User: A phenylalanine on one helix of this bacterial monooxygenase sits among several side chains of a 72-residue minibinder. How does the starting design meet it?

Target sequence: MIMVILHYPALLPTLEELRADKEKSVPFFESEIPGLIDKTWGTNERTGRGASVYHFEDLVSAEAWFNSERQRSFRAQNNATLEYFDVAAVAFKRPLKEHARA

Starting binder: MSSIEDLREQLKTLIRWAEELNEEFPNHGIFSDEEIREIEEAAETYENNPDDSDRLYIAANRLNRILQRYFL

Structure prediction before any mutation:
């Protein structure tokens, strides 16, 4: 499993604006990219920086999406950096007992 | 500051990338109806306003914002 992290200047100043903007592309990322497991967008309103975190099944799938000349040129134009990580381990907090709240 | 020729080349490139991206996913299309309309408006701006740096700049920024939804 491969984690890919992008960092870039935030396009939009607030979390609410960013959420509304990125939701337009969610259906594409839910179904169209081979090997994509999930994607998360984030922003730091204090610093004006954005981030995207992707998880792919393997490096071949991740590079198929990110390593085109088009993608490289777009990242350069937008001052975006990209780094690949092998996923070493994952921890999930056990869900709260939501039914116990009732 | 880019020359108007650099700005025109940038806008032309962004239009091409949007069209290519849309063609790569023929089963569903990537872009919403609103995004398609904005891409078409940018293409019209490119063709009809060769010397209007303000309109070209606005069109390029709009396309860059759309593409950021997918490339970043």

Expert: That residue, the target's Phe74, touches the binder's first helix, third helix and tail. Every structure here is a model, and every effect on binding is computed rather than measured.

User: In the binder's third helix, Tyr70 rests against target Ser25 and Phe28. What does Tyr70His do?

Expert: The predicted effect is strongly negative. Histidine hydrogen-bonds to Ser25 but leaves Phe28, and binder Asn64 loses its hold on target Phe74 and Asn78. The smaller, more polar ring probably cannot replace the aromatic packing.

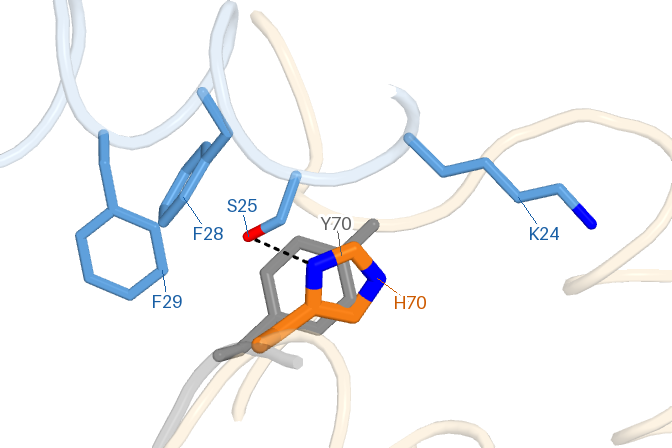
Tyr70His near target Ser25 and Phe28, with the old side chain gray, the new one orange and target residues blue. Dashes in these pictures mark polar contacts in a single prediction; some don't hold up in repeat predictions, and the text doesn't count them.

User: On the same helix, Gln68 touches target Leu11 and Phe74 and hydrogen-bonds to Asn78. What about Gln68His?

Expert: It comes out ahead in the prediction and becomes the best design so far. Histidine keeps Leu11 and Phe74, adds target Tyr8, and hydrogen-bonds to target Lys22 instead of Asn78. A flat ring with polar atoms seems to suit this partly aromatic patch.

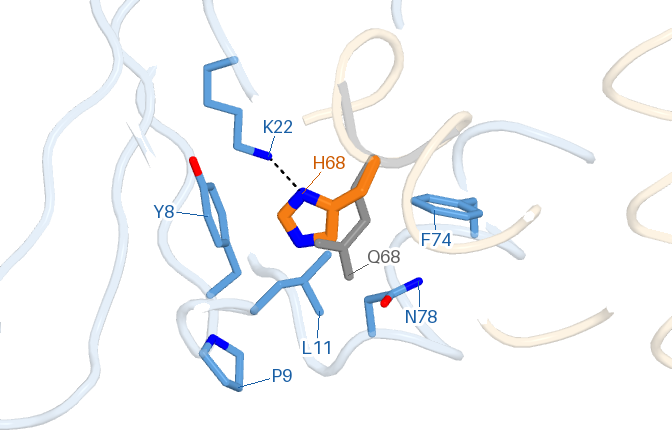
Gln68His among target Tyr8, Leu11, Lys22, Phe74 and Asn78.

User: With His68 carried forward, take Trp17Val in the first helix. The tryptophan spans target Arg70, Ser73, Phe74 and Gln77.

Expert: This variant falls behind in the prediction. Valine reaches only Arg70, and binder Glu20 loses its salt bridge to that arginine. Valine is probably too small to cover this stretch of helix.

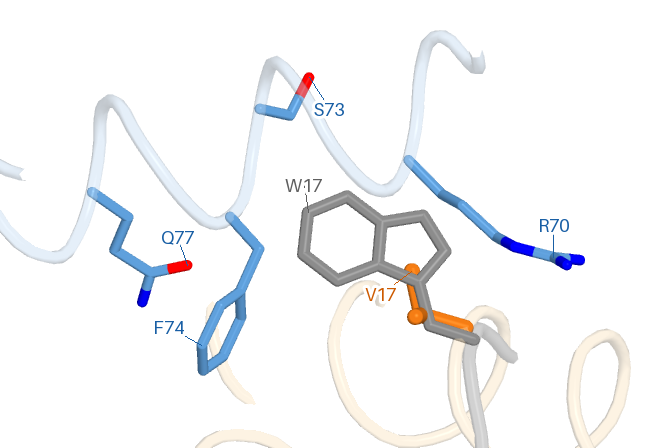
Trp17Val beside target Arg70, Ser73, Phe74 and Gln77.

User: Phe25, in a binder loop, touches target Phe28, Glu32 and Trp65. How does Phe25Tyr fare?

Expert: The predicted effect is neutral, so phenylalanine stays. Tyrosine keeps Phe28 and Glu32 but not Trp65, suggesting that this last contact matters little.

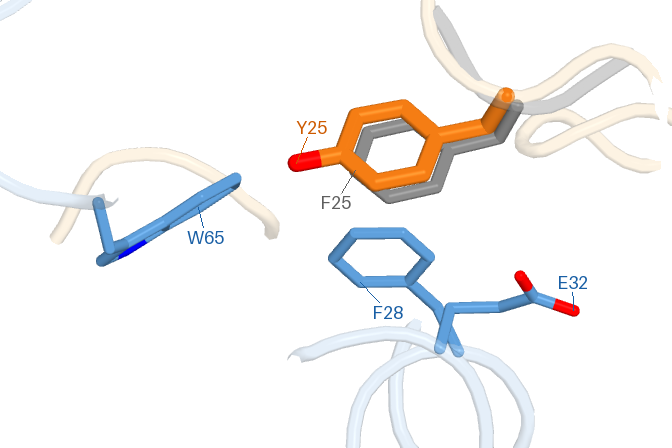
Phe25Tyr near target Phe28, Glu32 and Trp65.

User: The first helix's Glu20 forms a salt bridge with target Arg70. What happens with Glu20Ile?

Expert: It comes out far behind in the prediction. Isoleucine still touches Arg70, but offers nothing to its positive charge, which likely explains the loss.

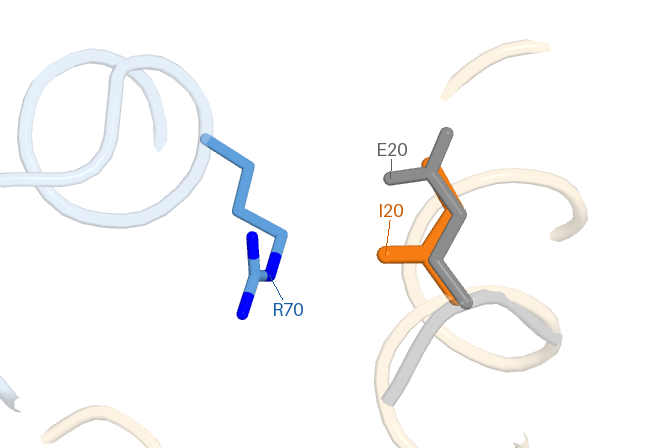
Glu20Ile next to target Arg70.

User: In the third helix, Phe71 lies against target Arg70, Gln71 and Phe74. And Phe71Asn?

Expert: Here the predicted effect is large and negative. Asparagine hydrogen-bonds to Arg70 and Gln71 and still touches Phe74, but binder Glu20's salt bridge disappears. The new bonds apparently cannot make up for the lost nonpolar surface.

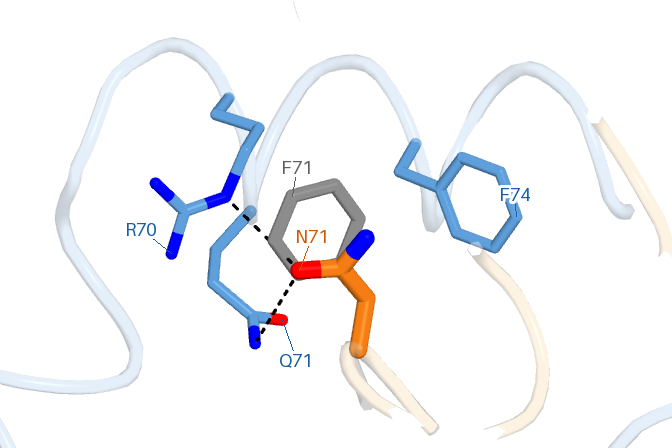
Phe71Asn with target Arg70, Gln71 and Phe74.

User: What if the loop's Phe25, against target Phe28, Glu32 and Trp65, is enlarged by Phe25Trp?

Expert: The variant comes out level in the prediction and is not kept. Like tyrosine, tryptophan touches only Phe28 and Glu32, so the extra bulk seems to find no use.

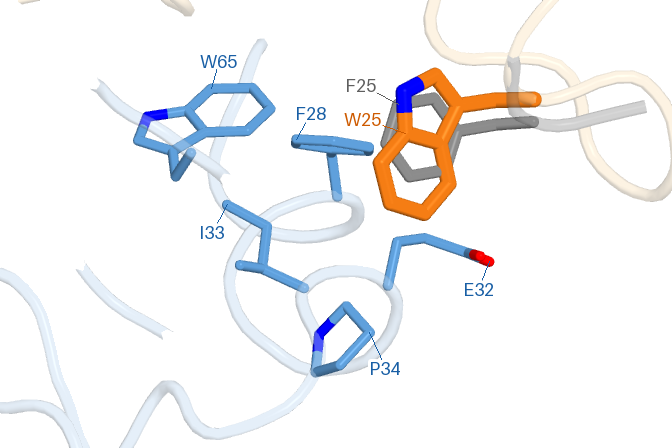
Phe25Trp near target Phe28, Glu32 and Trp65.

User: The third helix's Arg69 forms a salt bridge with target Asp21 and a backbone hydrogen bond with Ser25, but sits near the like-charged Lys24. How does Arg69Ile do?

Expert: Its predicted effect is negative. Isoleucine touches Asp21 and Ser25 with neither bond. Pairing with Asp21 is probably worth more than escaping repulsion from Lys24.

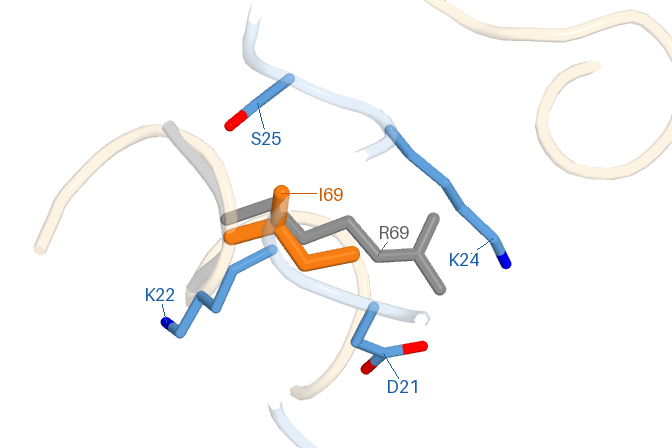
Arg69Ile beside target Asp21, Lys24 and Ser25.

User: Back at binder Glu20 and its salt bridge to target Arg70, what does Glu20Val do?

Expert: The prediction puts it behind. Valine, like isoleucine, touches Arg70 without pairing with it, again pointing to the missing charge. The contacts do not explain why this loss is smaller.

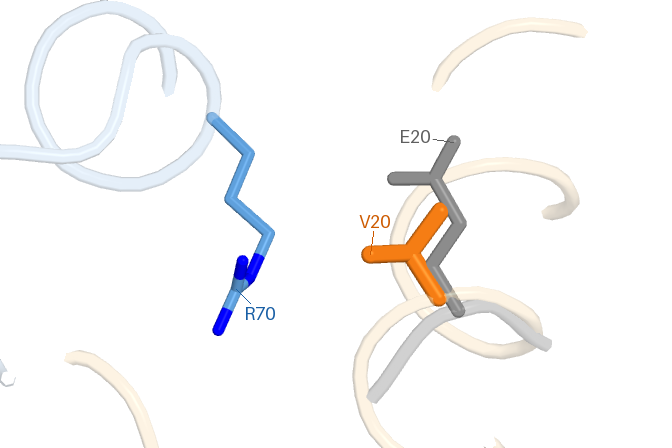
Glu20Val next to target Arg70.

User: And Trp17Ile, where the binder's tryptophan covers target Arg70, Ser73, Phe74 and Gln77?

Expert: That change has a negative predicted effect. Isoleucine retains only Arg70, and the binder's loop loses some contacts too. Hydrophobicity alone seems insufficient without the broad ring's reach.

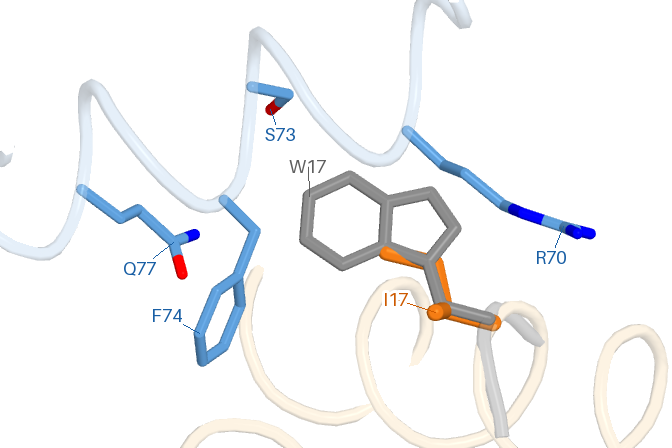
Trp17Ile beside target Arg70, Ser73, Phe74 and Gln77.

User: Phe25Lys puts a charge where the binder's ring meets target Phe28, Glu32 and Trp65. What follows?

Expert: The predicted effect is negligible, and the design stays as it is. Lysine gives up both aromatic partners and forms a salt bridge with Glu32. Either these effects cancel or the position contributes little.

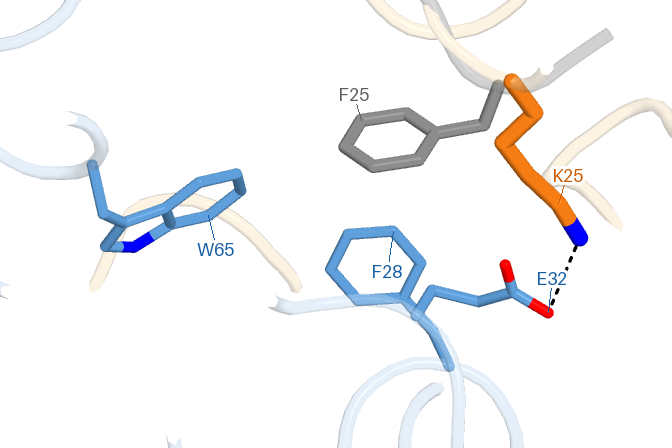
Phe25Lys near target Phe28, Glu32 and Trp65.

User: What about Phe71Leu, replacing the binder ring that touches target Arg70, Gln71 and Phe74?

Expert: The predicted effect is positive, making this the best design so far. Leucine keeps Gln71 and Phe74 and trades Arg70 for target Trp65, while binder Leu72 gains target Arg75 and Asn78. Unlike asparagine, leucine remains nonpolar, and its smaller shape may let the tail settle closer.

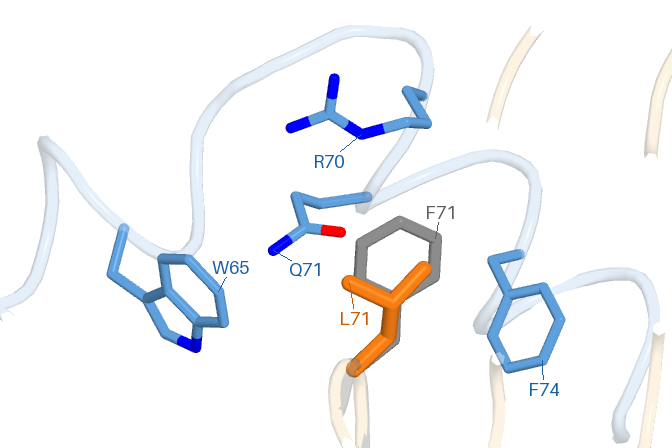
Phe71Leu with target Trp65, Arg70, Gln71 and Phe74.

User: The binder now carries His68 and Leu71. Its terminal Leu72 nestles among target Leu6, Tyr8, Phe74, Arg75, Asn78 and Ala80, with backbone hydrogen bonds to Ser52 and Tyr54. How does Leu72Phe compare?

Expert: It ends up behind in the prediction. Phenylalanine keeps those partners and adds a backbone hydrogen bond to target Lys39, so the contacts do not explain the loss. The ring may crowd the pocket.

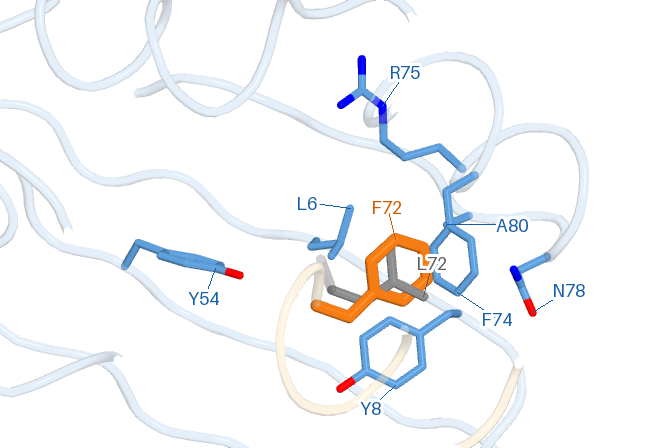
Leu72Phe among target Leu6, Tyr8, Tyr54, Phe74, Arg75, Asn78 and Ala80.

User: And Leu72Val, shortening the leucine in that same pocket?

Expert: The prediction has it about even, so leucine remains. Valine loses target Arg75, Asn78 and Ala80 but keeps Leu6, Tyr8, Phe74 and the backbone bonds, which may be what counts most.

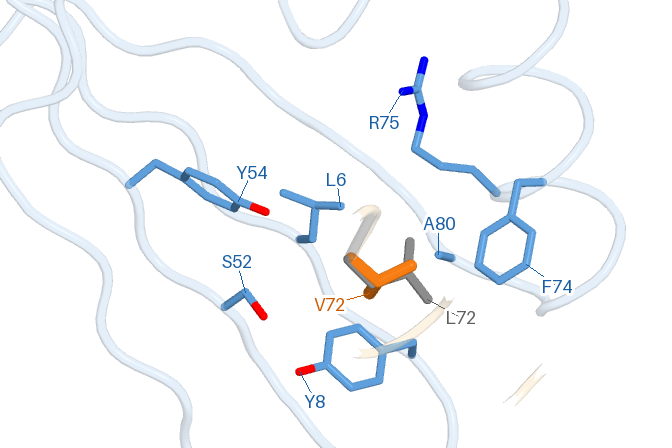
Leu72Val among target Leu6, Tyr8, Ser52, Tyr54, Phe74, Arg75 and Ala80.

User: In the current design, Trp17 touches target Arg70, Ser73 and Phe74. What does Trp17Val do in this setting?

Expert: It lands far behind in the prediction. Valine again reaches only Arg70. Binder Leu14 now touches Phe74, but apparently cannot stand in for the ring.

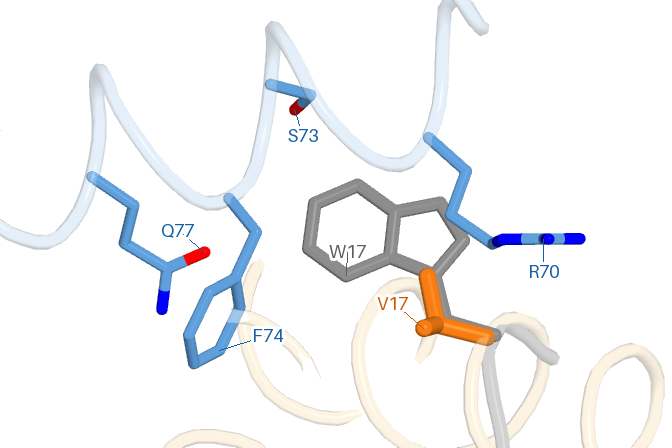
Trp17Val beside target Arg70, Ser73, Phe74 and Gln77.

User: Leu67, in the third helix, leans on target Phe74. What comes of Leu67Ala?

Expert: A strongly negative predicted effect. Alanine still touches Phe74, but binder Leu72 loses target Leu6 and Arg75. Leucine's bulk probably both covers Phe74 and helps seat the tail.

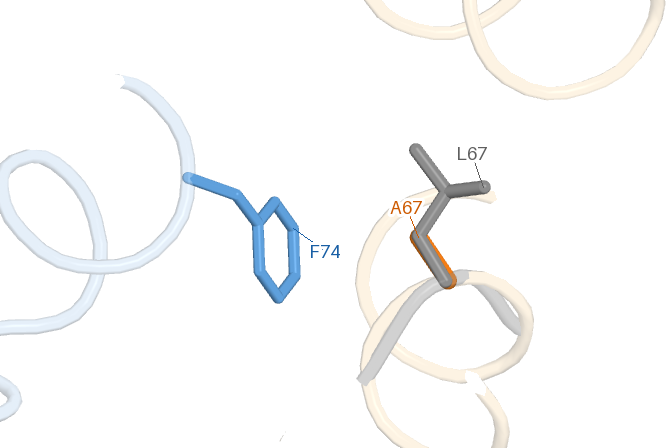
Leu67Ala against target Phe74.

User: Which design is best overall?

Expert: The one with Gln68His and Phe71Leu, which comes out far ahead of the start in the prediction and has a confidently modelled interface.

Final binder: MSSIEDLREQLKTLIRWAEELNEEFPNHGIFSDEEIREIEEAAETYENNPDDSDRLYIAANRLNRILHRYLL

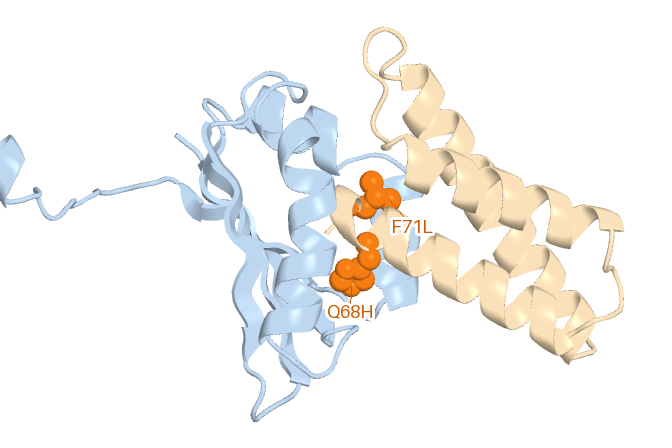
The final complex, target pale blue and binder pale orange, with side chains that differ from the start as orange spheres.

User: So what does this target want from a binder?

Expert: The predictions favor enclosing target Phe74 with a broad ring at binder position 17, leucines at 67 and 71, and histidine at 68, which also reaches target Tyr8 and Lys22. Binder position 72 suits leucine or valine, with its backbone bonded to the target's strands, and binder Tyr70 supplies a ring against target Phe28.

They also favor opposite charges: binder Glu20 with target Arg70, and binder Arg69 with target Asp21. Binder position 25 tolerates aromatic rings or lysine.

In the binder, the changes to avoid are shrinking 17 or 67, making 20 or 69 nonpolar, putting phenylalanine at 72, and trading packing for hydrogen bonds at 70 or 71.